# Fitting a nanobody to a helical surface of Peptidase M23

A helix spends most of its backbone hydrogen bonds on itself, so a binder must recognize it largely through its side chains. This site on Peptidase M23, from an unclassified Bacteroidota bacterium, is mostly helical and mixes hydrophobic, polar and charged residues. The chemical problem is to cover the greasy groups without stripping water from polar ones that then find no partner.

The target sequence, possibly a single domain: MITTLSLFGLTANAQQEKGNLESARKDIASAKADLKQAKKDSIAEYRQFRTESLTTISENNQKIEALRTKKAEKDNAATESFNNKVKSLKAQNALLRESVNNYRADGNTNWVVFKREWNKQLNALQQSFNESRYE

The starting nanobody: EVQLVESGGGLVQPGGSLRLSCTTSTSISFVKSEGWYRQAPGKQRELVASIPLFTRKNYADSMKGRFTISRDNARNTVFLEMNNLTTEDTAVYYCNANIVIPNSGLYDYWGQGTQVTVSS

The predicted pose of the binder on its target:
Amino acid sequence: MITTLSLFGLTANAQQEKGNLESARKDIASAKADLKQAKKDSIAEYRQFRTESLTTISENNQKIEALRTKKAEKDNAATESFNNKVKSLKAQNALLRESVNNYRADGNTNWVVFKREWNKQLNALQQSFNESRYE
Amino acid sequence: EVQLVESGGGLVQPGGSLRLSCTTSTSISFVKSEGWYRQAPGKQRELVASIPLFTRKNYADSMKGRFTISRDNARNTVFLEMNNLTTEDTAVYYCNANIVIPNSGLYDYWGQGTQVTVSS
Repeated sequence: MITTLSLFGLTANAQQEKGNLESARKDIASAKADLKQAKKDSIAEYRQFRTESLTTISENNQKIEALRTKKAEKDNAATESFNNKVKSLKAQNALLRESVNNYRADGNTNWVVFKREWNKQLNALQQSFNESRYE
Repeated sequence: EVQLVESGGGLVQPGGSLRLSCTTSTSISFVKSEGWYRQAPGKQRELVASIPLFTRKNYADSMKGRFTISRDNARNTVFLEMNNLTTEDTAVYYCNANIVIPNSGLYDYWGQGTQVTVSS
């Protein structure tokens, strides 16, 4: 009786601990799979963002060159101030290209922060372009 | 006008630690990179560490594992944590920032330099 009760009690505890361990192991495996999928989704978002960003960067370059051409047609010569503005716009656009091409998911910046800061820099370039266009 | 203000240099014993700081005078939208260089007497200025805005940090090979560069964007401050210092680390340390100035261009800016002396 005592040995049988001890065996049943021990067996029941062991089966519960085994079930608890298997549930924990399953939860950990599910969390690892979710993390792996989230990383794949971030890579896919980056690739699409890069493609769209490179298109925008190309459009920015075309606008900057059109600005130079329009100025030359009106004034026959560009001023030092205007040339510096064009140089700055080109440098800003080049930085956007360099950063989007060099982003690494395991680098200093996660994807959400990178995208936010990149878009802030794009907005700053657009403001600089608009200011240069009205001169 | 962009100014880099350095602090944290000084005299330290071998095996000791120092933390250098470099604060930019204004918030700057287009920072390509920031970093630390050093120049020992009779030597050329050499890269210690750099932190590009969006990519991996860079360290000179001899500094890996001993030095850490970091940035506090809210304070516009870049730090260099230097550990396990030796007499070979004695130099003037310069903060550097590579910045696009709107309506002007891309420029390198340098701090005044801060002396680090590792001596018994």

All structures and outcomes here come from a structure prediction model rather than experiment, and real binding may differ. Residues are numbered sequentially along each chain, not by an antibody scheme. Each round is compared with the current lead, initially the starting nanobody, which the model cannot place reliably on the target.

## Round 1: I101G

With I101G, in the binder's third recognition loop (CDR3), predicted binding is greatly improved. A defined pose emerges, in which the backbone of G101 hydrogen bonds to target S88. Glycine has no side chain and allows turns that branched isoleucine resists, so it plausibly lets the loop settle against the helix. This design becomes the current lead.

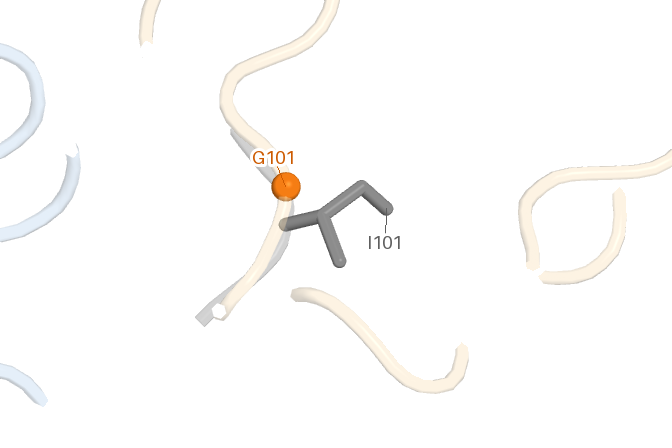
I101G, with no target residue near enough to draw; close-ups show the old side chain in gray, the new in orange and target residues in blue. Here and below, any dashes link polar atoms that lie close in one sampled model; some don't hold up in repeat predictions, and the text doesn't count them.

## Round 2: K32R

K32R, in CDR1, is strongly disfavored by the calculation. The lysine lies against target L95 and forms a salt bridge with target E98, whereas the arginine variant has no reliable placement. Both side chains are positive, so charge alone does not preserve the fit in this design. The current lead keeps K32.

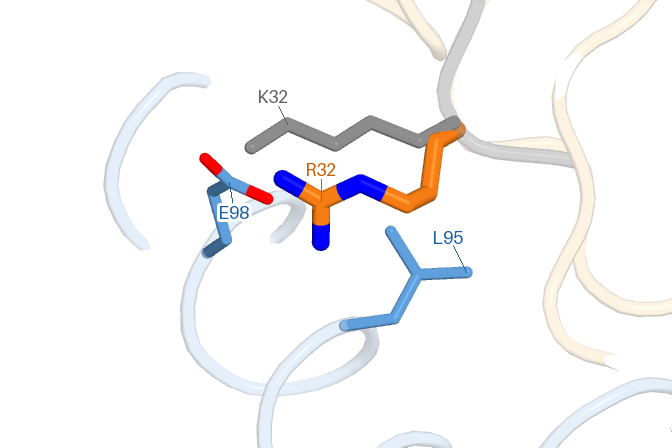
Binder K32R beside target L95 and E98.

## Round 3: S104Y

The CDR3 variant S104Y is expected to be a much weaker binder. Serine only grazes target N84, K87 and S88, yet with tyrosine the model loses its pose. A lightly contacting position may still lack room for an aromatic ring. The substitution is dropped.

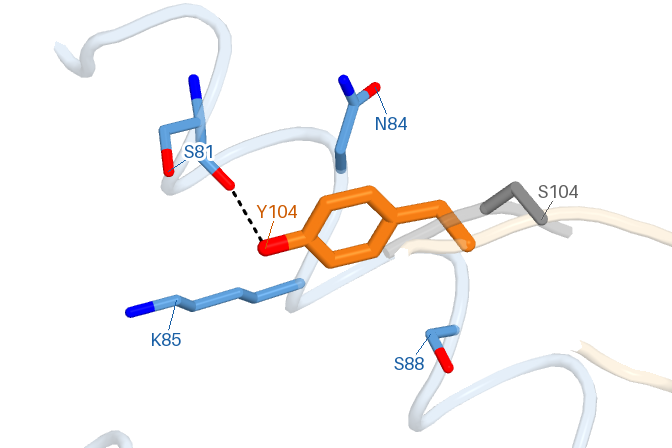
Binder S104Y with target S81, N84, K85 and S88.

## Round 4: P52K

P52K, in CDR2, outperforms the current lead in silico. Neither residue touches the target consistently, but the neighbors gain contacts: binder L53 with target S99, binder T55 with target V113, and binder R56 with target R104. The benefit appears indirect, perhaps because removing the proline ring frees the loop to reshape. K52 is carried forward.

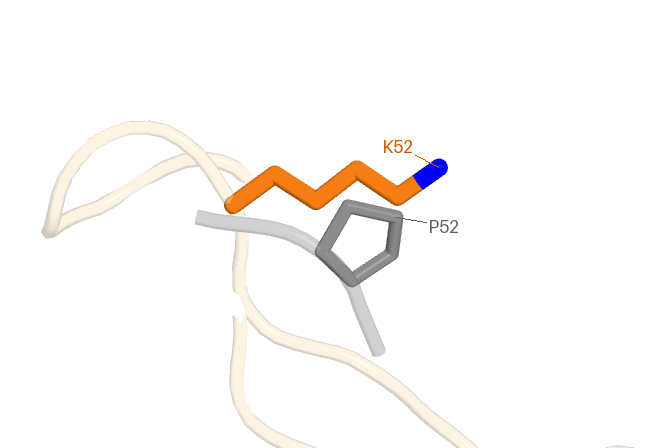
Binder P52K, with no target residue within drawing distance.

## Round 5: L53N

Predicted binding is improved by L53N, also in CDR2. Leucine simply rests against target S99 and N102. Asparagine hydrogen bonds to the backbone of both and fits against target S99 and F114. An amide of similar size seems to suit this spot because it satisfies polar groups that a hydrocarbon can only cover. N53 joins the current lead.

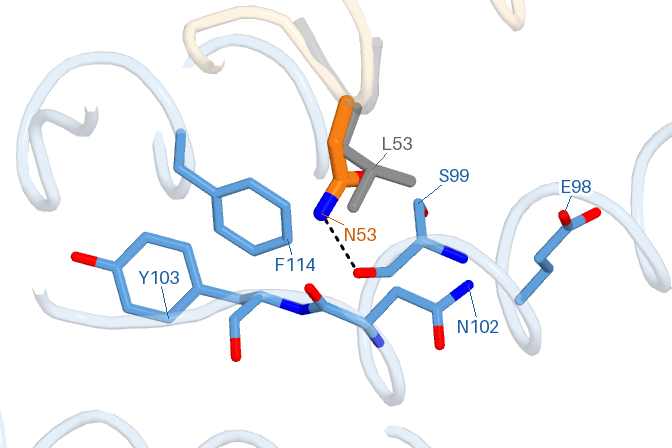
Binder L53N among target E98, S99, N102, Y103 and F114.

## Round 6: V100I

V100I, in CDR3, underperforms by a wide margin in silico. Valine sits against target S88, A91 and Q92, while isoleucine trades S88 for target L95. Binder K32 loses both its contact with L95 and its salt bridge to target E98, and new CDR2 contacts do not compensate. The extra carbon may crowd the lysine out of place. V100 stays.

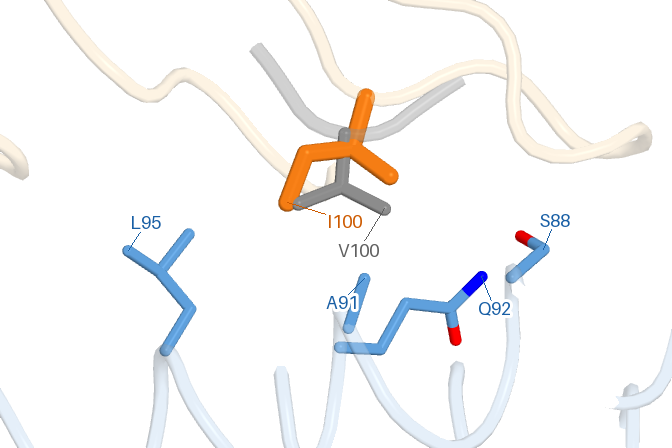
Binder V100I facing target S88, A91, Q92 and L95.

## Round 7: T55Q

The CDR2 substitution T55Q reduces predicted binding. Threonine nestles against target T109 and V113. Glutamine touches target Y103 and T109 and hydrogen bonds to the backbone of target N102 and R104. Meanwhile, binder N53 loses its bond to the target S99 backbone and its contact with target F114, and binder F54 leaves target W118. The longer side chain seems to gain its bonds at its neighbors' expense, and T55 is retained.

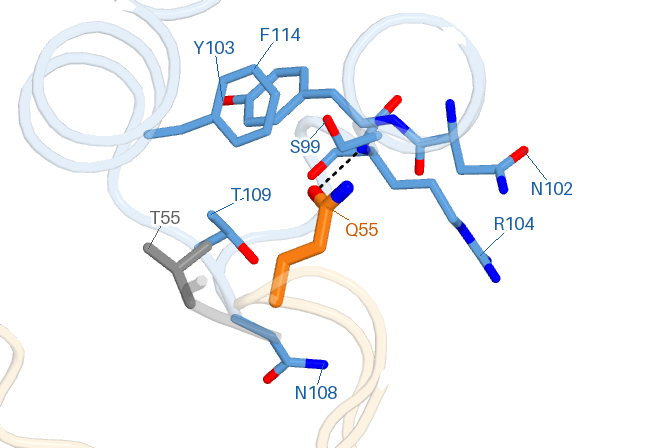
Binder T55Q near target N102, Y103, R104 and T109.

## Round 8: N103S

With N103S, in CDR3, predicted binding is essentially unchanged. Asparagine and serine both skim target N84, K85 and S88, which suggests that either small polar residue serves at this edge. The current lead keeps N103.

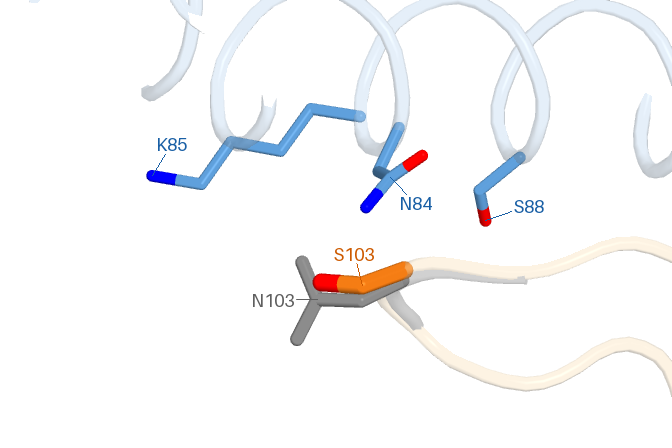
Binder N103S alongside target N84, K85 and S88.

## Round 9: G101S, P102Y and L106P

Made together in CDR3, G101S, P102Y and L106P are disfavored by the calculation. Binder G101 and P102 each make a backbone hydrogen bond to target S88, and neither replacement does. Binder Y102 instead bonds to the backbone of target S81 and leans on target N84 and K85, while position 106 gives up a faint contact with target A91. Weaker anchoring at S88 is a plausible cause, but no single substitution can be blamed. None is kept.

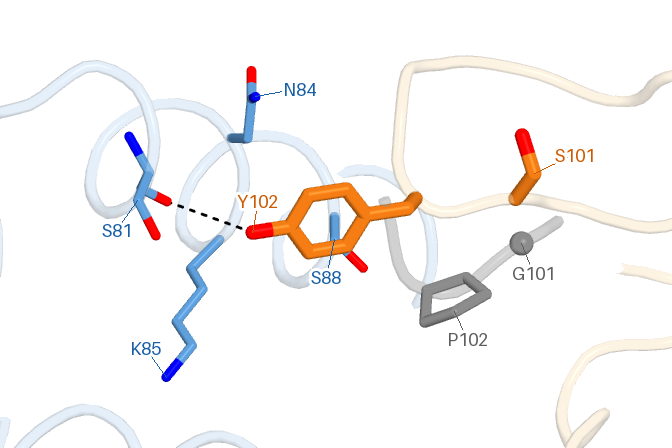
Binder P102Y and G101S with target S81, N84, K85 and S88, the old binder superimposed on the new pose.

## Round 10: K57Y

K57Y, in CDR2, is expected to give a weaker binder. Tyrosine makes fuller contact with target N108, which lysine only brushes. However, binder N53 exchanges its contacts with the target S99 backbone and F114 for target L95 and E98, and binder K32 loses its salt bridge to E98. That rearrangement may outweigh the local gain, and K57 remains.

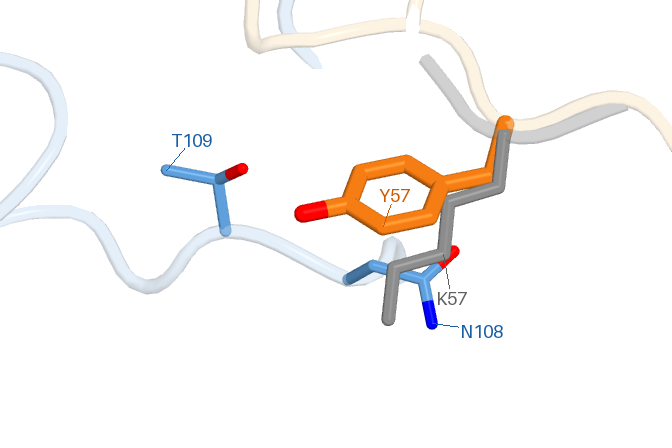
Binder K57Y with target N108 and T109, the old binder superimposed on the new pose.

## Round 11: N53P

N53P, in CDR2, sharply reduces predicted binding. Asparagine bonds to the backbone of target S99 and N102, but with proline the model finds no dependable arrangement. Proline cannot donate a hydrogen bond and also constrains the loop, and either property could be responsible. The current lead keeps N53.

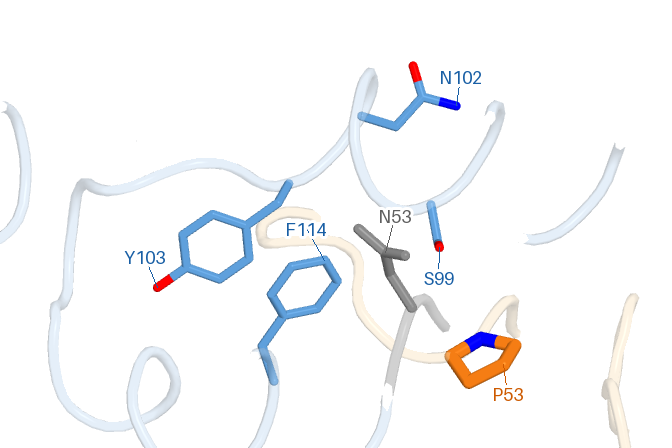
Binder N53P amid target S99, N102, Y103 and F114.

## Round 12: F54L

F54L, in CDR2, performs about as well as the current lead in silico. Leucine keeps phenylalanine's contacts with target F114, E117 and W118, though not with target Q121. This patch apparently accepts hydrophobic bulk with or without a ring. Among other shifts, binder N53 swaps its bond to the target S99 backbone for one to target E98, so that backbone bond seems replaceable. F54 stays.

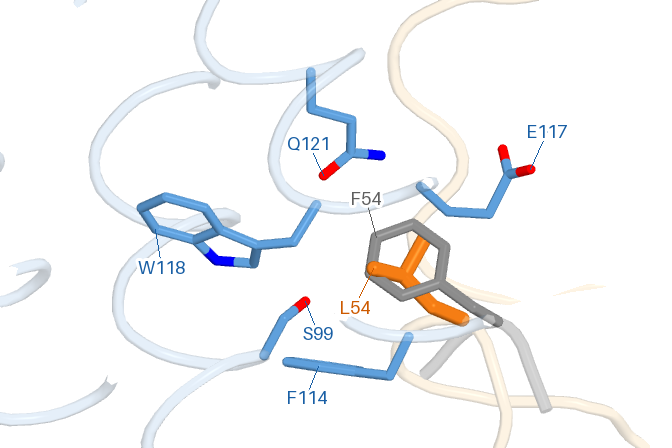
Binder F54L against target S99, F114, E117, W118 and Q121.

## Round 13: G105L

The calculation disfavors G105L, in CDR3. Both residues make only glancing contact with target K87 and A91, so the local contacts do not explain the result. Elsewhere, binder F30 loses touch with target L95, which hints that a change in CDR3 can unsettle CDR1. G105 is retained.

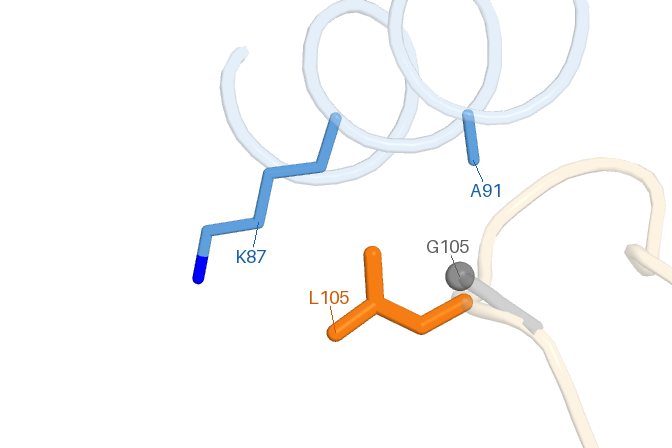
Binder G105L near target K87 and A91.

## Round 14: S29T, K32R and N58K

S29T and K32R in CDR1, combined with N58K in CDR2, are favored by the calculation. Binder T29 preserves the backbone hydrogen bond to target Q121 and adds packing against Q121 and A124. Binder R32 retains the contact with target L95 and the salt bridge to target E98, and now also lies along E98. Position 58 has no lasting contact before or after. Binder N53 gains hydrogen bonds to target E98 and N102, although some other CDR2 contacts lapse.

All three substitutions enter the current lead, and the credit cannot be divided among them. K32R alone is strongly disfavored in round 2, so its effect evidently depends on context, whether these companions or the intervening CDR2 changes.

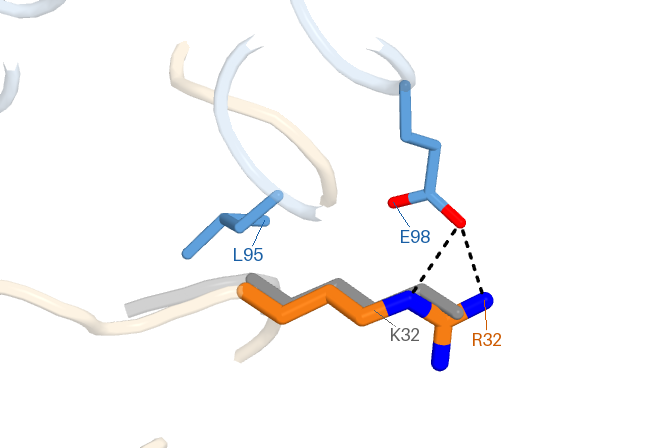
Binder K32R with target L95 and E98.

## Round 15: R32S

R32S, in CDR1, underperforms in silico. Serine still touches target L95 but, being short and neutral, cannot form the salt bridge to target E98. Binder T29 also loses its hold on target Q121, and gains such as a hydrogen bond from binder N73 to target E117 do not make up the difference. The charge pair probably matters, and R32 stays.

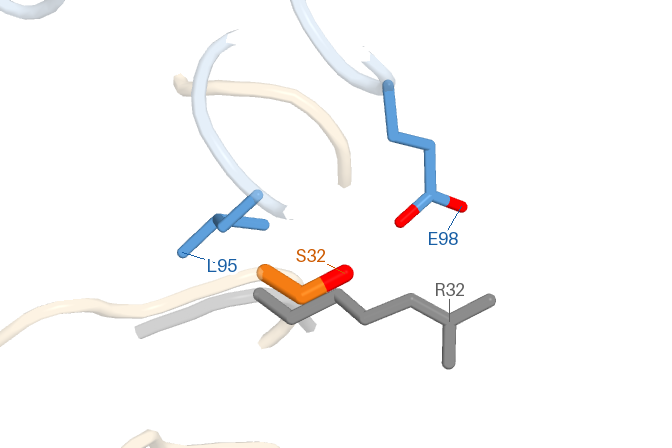
Binder R32S opposite target L95 and E98.

## Round 16: N53K

The CDR2 variant N53K is expected to be a far weaker binder. Asparagine hydrogen bonds to target E98, S99 and N102, whereas lysine scarcely reaches target E117. The pose shifts: binder K52 takes over the salt bridge to E98 from binder R32, and binder F30 leaves target L125. A long cation seems unable to stand in for the compact amide, so the substitution is dropped.

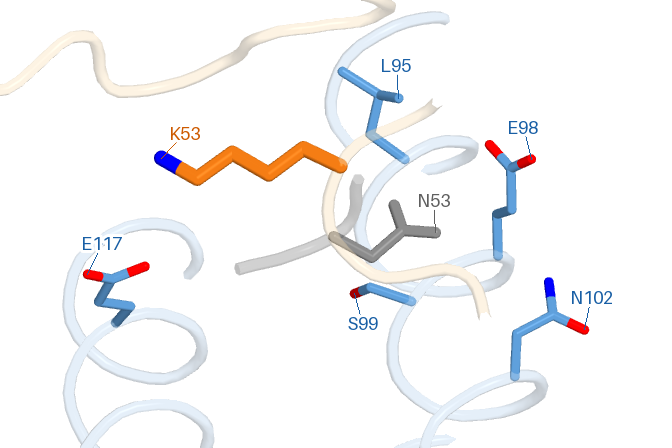
Binder N53K with target L95, E98, S99, N102 and E117.

## The resulting design

The best design overall is the lead from round 14, carrying S29T, K32R, P52K, L53N, N58K and I101G. Its predicted binding is greatly improved over the start, and its interface is modelled with confidence.

Its sequence: EVQLVESGGGLVQPGGSLRLSCTTSTSITFVRSEGWYRQAPGKQRELVASIKNFTRKKYADSMKGRFTISRDNARNTVFLEMNNLTTEDTAVYYCNANIVGPNSGLYDYWGQGTQVTVSS

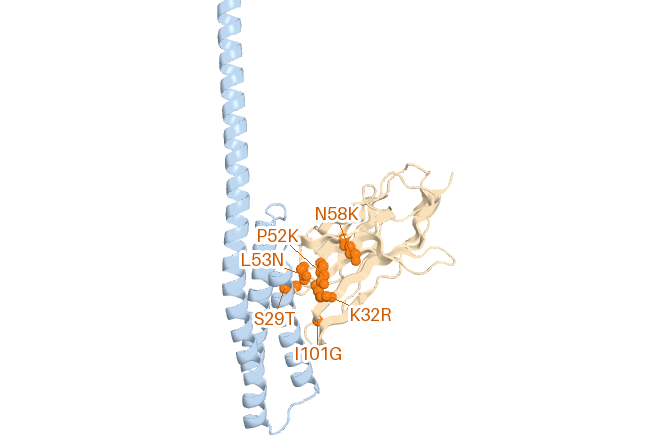
The whole final complex, with the target in pale blue, the binder in pale orange and side chains that differ from the start as orange spheres.

## What this target wants from a binder

The predictions favor hydrophobic side chains over the target's nonpolar patches. Binder F30 covers target L95, A124 and L125, with binder T29 alongside at target Q121. Binder F54 covers target F114 and W118, where leucine does about as well.

Around these patches, they favor closely fitted polar groups. Binder position 32 is best served by a long positive side chain that crosses target L95 to reach E98, with the choice of lysine or arginine depending on the surrounding sequence. At binder position 53, asparagine, which both donates and accepts hydrogen bonds, is preferred to leucine, proline or lysine. Next door at position 52, lysine is preferred to proline, probably for loop shape.

In CDR3, the calculation favors compact residues: V100 against target A91 and Q92, and G101 and P102 offering their backbone to target S88. It argues against added bulk at binder positions 55, 100, 104 and 105, and against any new contact that comes at the cost of the salt bridge from binder position 32 to target E98.